User: How can a small helical binder cover a surface that mixes greasy side chains with acidic ones? My target is an NADPH-dependent oxidoreductase, and the minibinder has 65 residues.

Target: MNDLFQIMVSILKPTIEIYPFEALIMDSYVLVLAASSGKNLDLAHRFSESFTEKGMETQIVDLTTLHWPVYTSELDGDPEREPDTATLSDLILNSEALVICAPEYNGVMPPALNNTIAWLSVQSDDFRRLFNNRTVLLATHSGGGGAHCLMAMRHQFSFLGSNVIGRTMNLNKSKPFSQEKMDDLVGRVLE

Starting binder: GLSRGEAREKRKRELRMEMRYLFFAMAAVISRAPRHGASLANPKYRAEFDGKLARFRAAYREERQ

This is the structural model for those sequences.
Amino acid sequence: MNDLFQIMVSILKPTIEIYPFEALIMDSYVLVLAASSGKNLDLAHRFSESFTEKGMETQIVDLTTLHWPVYTSELDGDPEREPDTATLSDLILNSEALVICAPEYNGVMPPALNNTIAWLSVQSDDFRRLFNNRTVLLATHSGGGGAHCLMAMRHQFSFLGSNVIGRTMNLNKSKPFSQEKMDDLVGRVLE
Amino acid sequence: GLSRGEAREKRKRELRMEMRYLFFAMAAVISRAPRHGASLANPKYRAEFDGKLARFRAAYREERQ
């Protein structure tokens, strides 16, 4: 990683000043993953605004833009067909925490999230490498109740060794957005 | 709804996020070969890297405005 960082700095140095580059790469950030491009991407942006107001940088990734094939064991180890997971893996490893914004699809998390985790978990002998001892906040904006999605996600991240924040953001028709609750949840991530 | 100042700051944050993502994506291309730098001798990887670099430069220029 140090050699890679030095190579990257050398390539980018003619384009940017050192100070803005170092702040961009060296500052702590929370990674916010949106598992759909509609309301849950909007929710991801709301989290980002709250983190920013508290002095924490964020990175948002919309998982629906990855276009990774559905994981199967036949694709695992096929260098021509397996996706390049390194970008997202490194973003997770270098993050202070994760926030997951995902809709409830058929009582569980959406395929975009589940499939991404499947590919990420097979990149090394330690399937918990990216998630173990990592703080995770769960959120959903769903047409239904959202409770089943939140329970499924809690199970999966806890299985992967994450420190899952007890409270969640569960938005639906009966539970409208509350800035006060958003700020409370963000504060719990930053404690 | 946003003021011009608020919209400008929001856009700058989005550009910084894009630059961070592209930095890691460029690093991923370079790390595909056992000896870093050597990845860019591969024409396919070089083309991929150059595309990301162009996007990075464009985002940087806009963020500085």

Advisor: It has to bury hydrocarbon without stranding charges away from water or a partner. The binder's first helix lies across target M8, L12, I25 and L91, near acidic D84 and D90, while its second reaches T15 and I16. All structures and binding outcomes here are computed, not measured.

User: What does the binder replacement Y21F do?

Advisor: Predicted binding is much weaker. Y21 rests against target V61, T87 and L91, and without its hydroxyl the binder has no reliable placement. Those nonpolar contacts don't explain why the hydroxyl would matter.

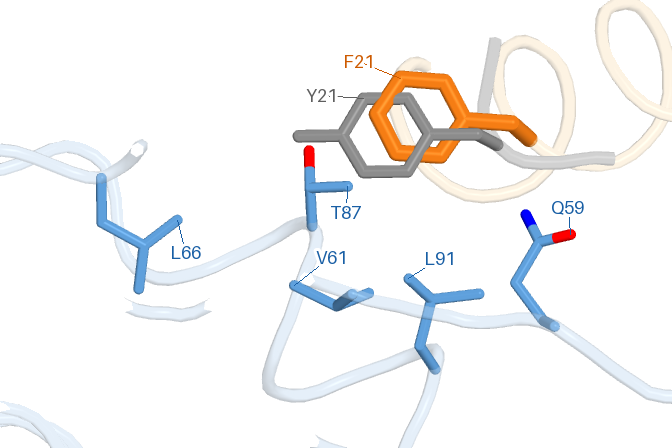
Y21F near target V61, T87 and L91, with the old side chain gray, the new one orange and target residues blue. These views use one predicted model apiece and draw its polar contacts as dashes; only those that persist from model to model count as bonds in the text.

User: And R57K, in the second helix?

Advisor: It is strongly disfavored by the calculation. R57 touches and hydrogen-bonds to target T15, whereas the lysine variant finds no convincing pose. Lysine keeps the charge, so arginine's reach or bonding geometry probably matters.

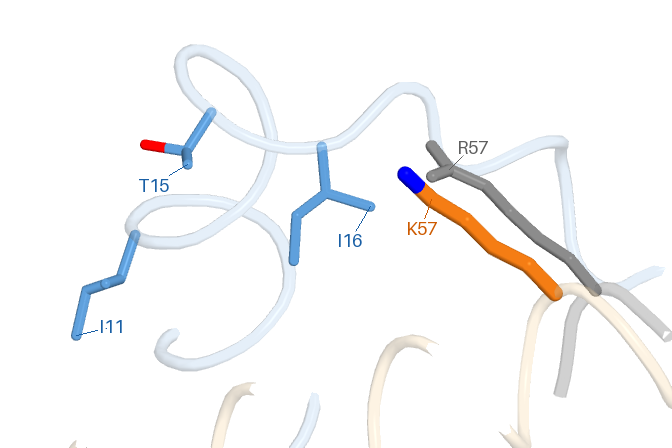
R57K beside target I11, T15 and I16.

User: What about R64F?

Advisor: Predicted binding is essentially unchanged. R64 has no consistent partner, and phenylalanine reaches target P20. Elsewhere, binder R16 gains target L24 and binder F56 trades L24 for F21, without net benefit. The starting design remains the parent sequence.

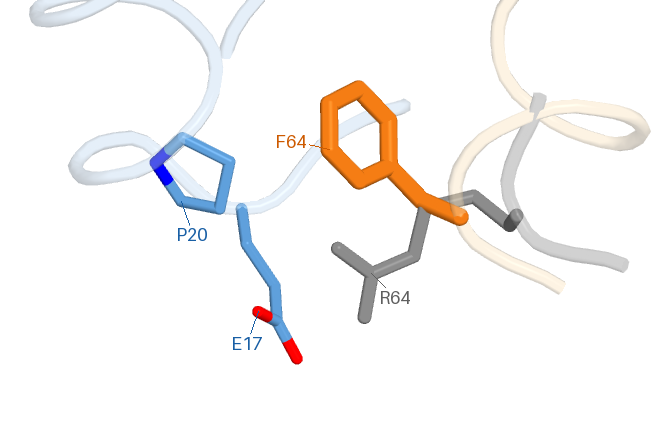
R64F with target E17 and P20.

User: How does F24W fare?

Advisor: It is predicted to impair binding severely. F24 fits against target D90, L91 and N94, but with tryptophan the complex becomes uncertain. The larger ring may not fit there.

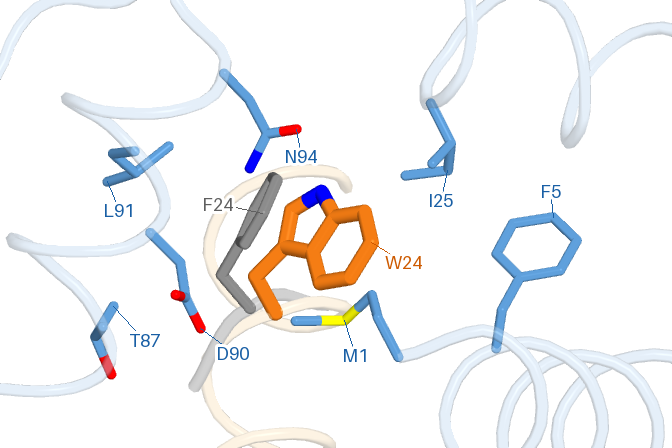
F24W overlaid on the parent's pose, near target D90, L91 and N94.

User: What happens with A25L+R64K?

Advisor: The pair is far inferior by the score, with no dependable pose. A25 only grazes target T87, and R64 has no regular contact. Since position 64 tolerates phenylalanine, crowding by leucine is the likelier cause, though this round cannot separate them.

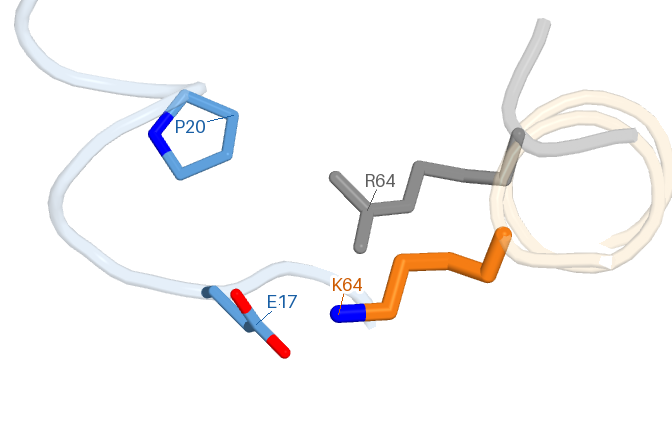
R64K overlaid on the parent's pose, near target E17 and P20.

User: And F23D?

Advisor: The modelled interface deteriorates sharply. F23 nestles among target F5, M8, L12, F21 and I25, and the aspartate variant has no trustworthy placement. It presumably loses that packing while pushing a charge into an oily pocket.

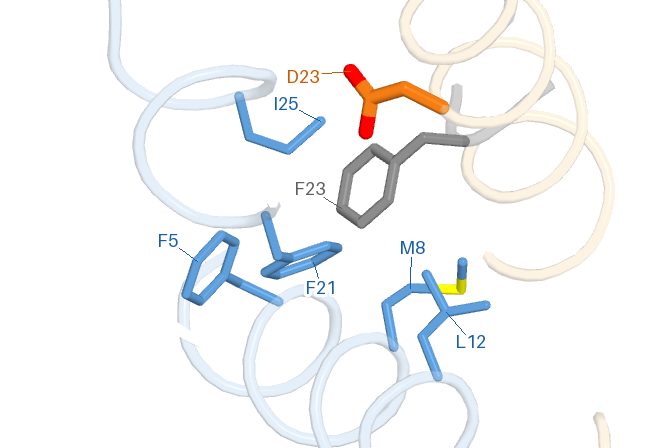
F23D overlaid on the parent's pose, among target F5, M8, L12, F21 and I25.

User: What does A27K do?

Advisor: Predicted binding is stronger. Lysine keeps alanine's contacts with target L4 and M8 and adds a salt bridge to D90, while binder F49 gains target M8. A hydrocarbon stem with a charged tip seems to suit this boundary between greasy and acidic surface. A27K joins the parent sequence.

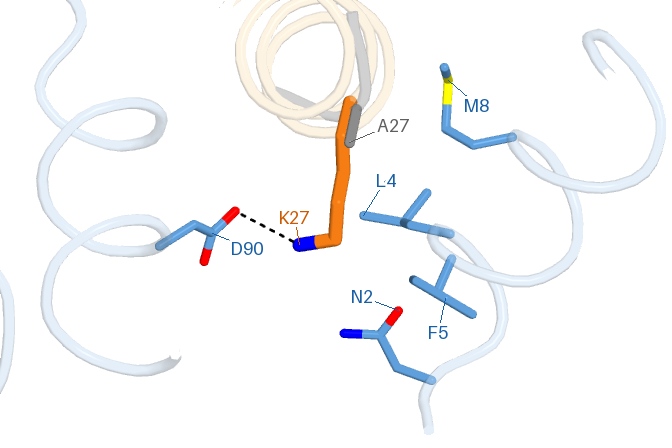
A27K with target L4, M8 and D90.

User: What about N42D+E63Y?

Advisor: The modelled interface improves. Loop position 42 has no lasting target contact before or after. At 63, in the second helix, tyrosine meets target Y19 where glutamate had no partner. Binder H36 also gains a hydrogen bond to target E82, and binder R32 settles against D84. Neither replacement can claim the credit alone, and both enter the parent sequence.

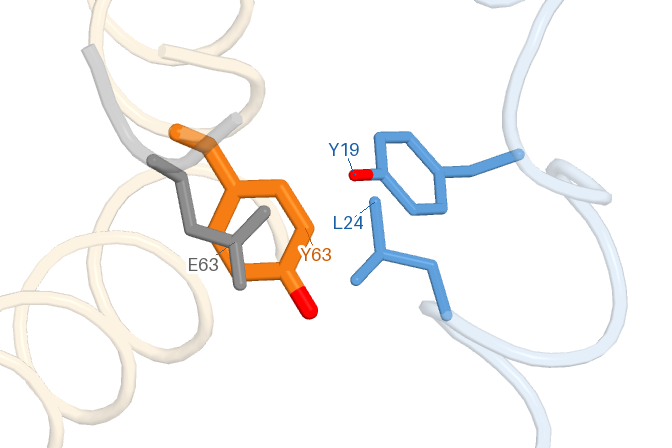
E63Y near target Y19 and L24.

User: And M17Q+Y63E?

Advisor: The calculation is about indifferent. Glutamine retains methionine's contacts with target T58 and Q59 and adds hydrogen bonds to the backbone of T58 and I60. Meanwhile, position 63 loses target Y19, and binder H36 loses E82. Gains may offset losses, or neither may matter much. The parent sequence stays.

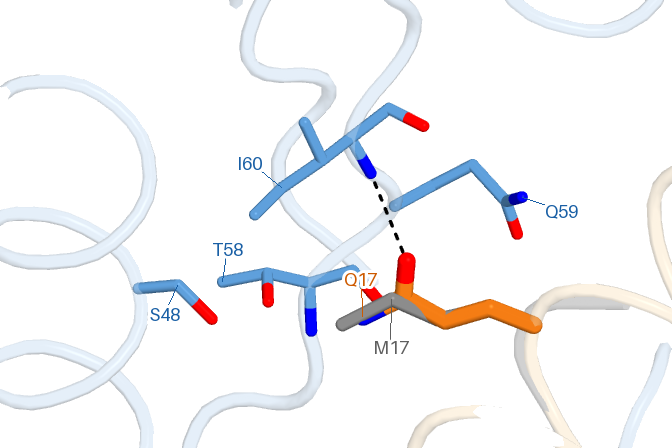
M17Q beside target T58, Q59 and I60.

User: How does M26E+Y60R fare?

Advisor: Predicted binding is far weaker. M26 covers target M8 and L12, Y60 lies against T15 and I16, and the variant lacks a credible pose. Both replacements bring charge to largely nonpolar contacts, so either could be responsible.

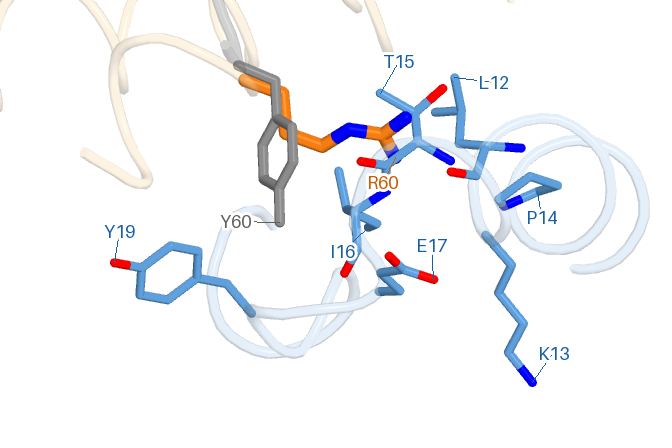
Y60R overlaid on the parent's pose, near target T15 and I16.

User: What about R20K+R32K?

Advisor: This is disfavored by the calculation. R20 touches target Y29, Q59 and L91 and hydrogen-bonds to Q59. Lysine gives up that bond and L91, bonding instead to the backbone of target L24, I25 and D27. K32 keeps the salt bridge to target D84, but binder E48 now sits near that like charge, and binder H36 loses E82. Preserving charge appears insufficient, though the blame cannot be divided.

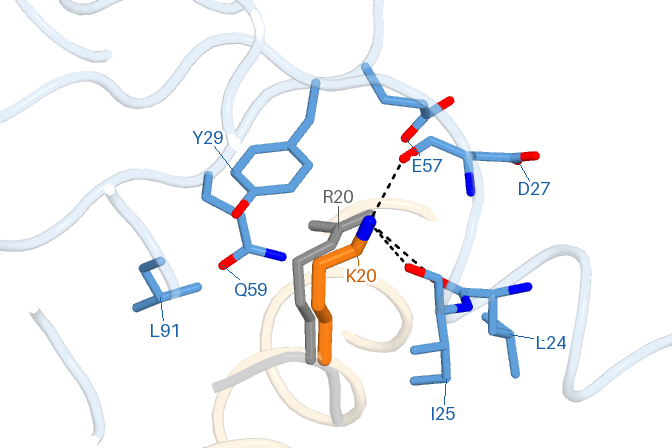
R20K among target L24, I25, D27, Y29, Q59 and L91.

User: And F24L?

Advisor: It is predicted to impair binding. In the parent sequence, F24 spans target T87, D90, L91 and N94, while leucine reaches only D90 and L91. Binder Y63 also loses target Y19. Leucine probably underfills a space that tryptophan may overfill.

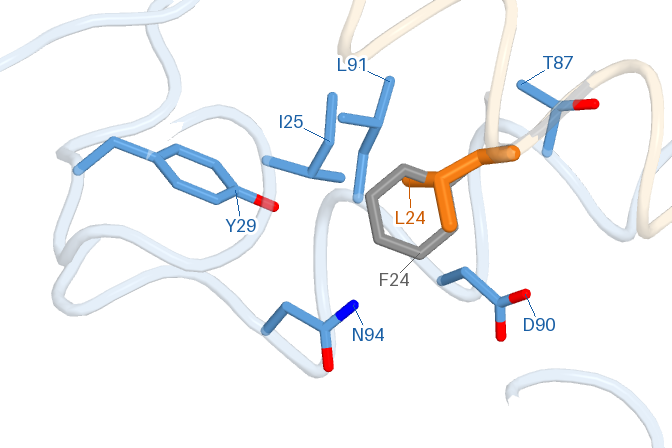
F24L with target T87, D90, L91 and N94.

User: What does Y21P do?

Advisor: The modelled interface deteriorates badly, leaving no reliable pose. Proline removes the ring lying against target V61, T87 and L91, and may also distort the binder's first helix.

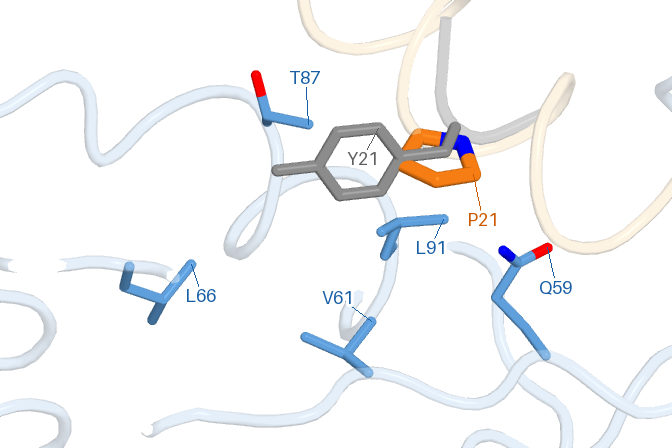
Y21P overlaid on the parent's pose, near target V61, T87 and L91.

User: And Y21I?

Advisor: It is much inferior by the score. Isoleucine is hydrophobic, yet no convincing arrangement replaces tyrosine's fit against target V61, T87 and L91. Taken with phenylalanine and proline, this suggests that the site needs tyrosine's full shape or its polar tip.

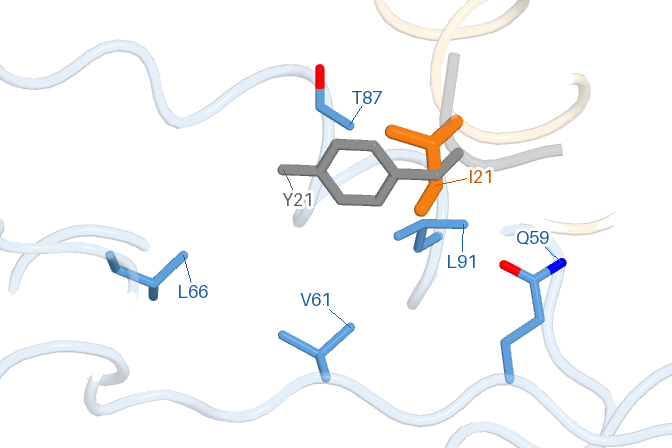
Y21I near target V61, T87 and L91.

User: What happens with M26G+K44G?

Advisor: Predicted binding stays about level. Position 26 goes from covering target M8 and L12 to brushing M8, and 44 loses its faint contact with P79 and E80. Binder F23 gains target V9, and binder L53 gains I11 and L12, perhaps compensating. M26 thus looks dispensable, which points to its new charge or to Y60R in the earlier pair. Neither glycine is kept.

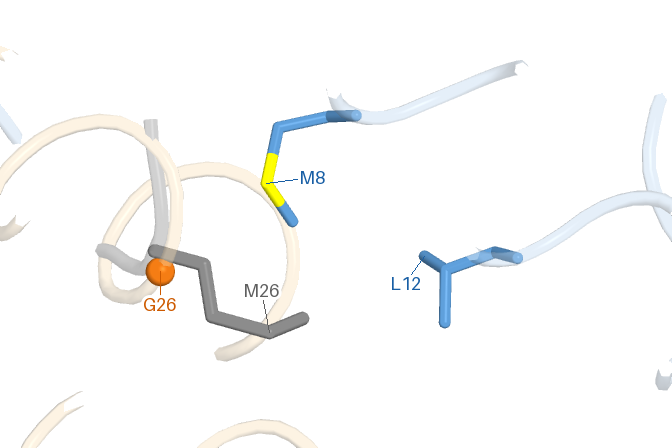
M26G beside target M8 and L12.

User: What about F24M+R32K?

Advisor: The calculation strongly disfavors it. Methionine retains only target L91 from phenylalanine's contacts. K32 still pairs with target D84, but binder E48 again approaches that acid, and binder H36 and Y63 lose their partners E82 and Y19. Poorer filling at 24 would agree with the leucine result, although R32K may contribute.

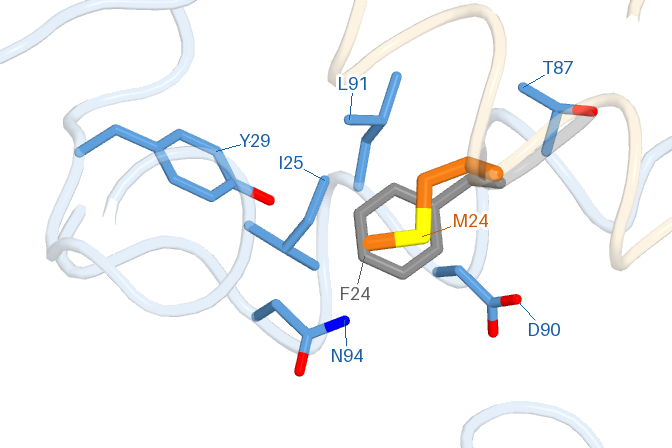
F24M with target T87, D90, L91 and N94.

User: Which design comes out best overall?

Advisor: The parent sequence carrying A27K+N42D+E63Y, which has a confidently modelled interface and stronger predicted binding than the start.

Final binder: GLSRGEAREKRKRELRMEMRYLFFAMKAVISRAPRHGASLADPKYRAEFDGKLARFRAAYREYRQ

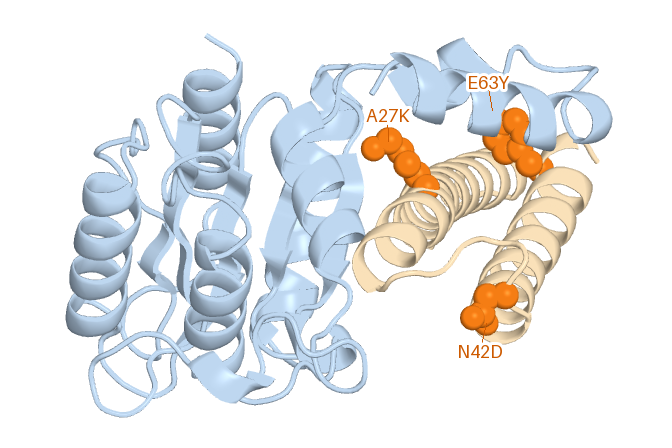
The final complex, with the target pale blue, the binder pale orange and side chains that differ from the start as orange spheres.

User: So what does this target want from a binder?

Advisor: The predictions favor an aromatic core on the first helix: F23 in the pocket around target M8, L12 and I25, Y21 against V61, T87 and L91, and F24 against D90, L91 and N94. Around it, they favor lysine at 27 to pair with target D90 and arginine at 57 to hydrogen-bond to T15.

Evidence from paired replacements more tentatively supports keeping binder R20 by target Q59, R32 by D84, Y60 by I16, and D42 together with Y63. Binder positions 17, 26, 44 and 64 appear more forgiving.

The predictions argue against putting charge in the pocket at 23, resizing the side chain at 24, or replacing tyrosine at 21, and possibly against bulk at 25. They also warn against treating lysine as interchangeable with arginine, or phenylalanine with tyrosine.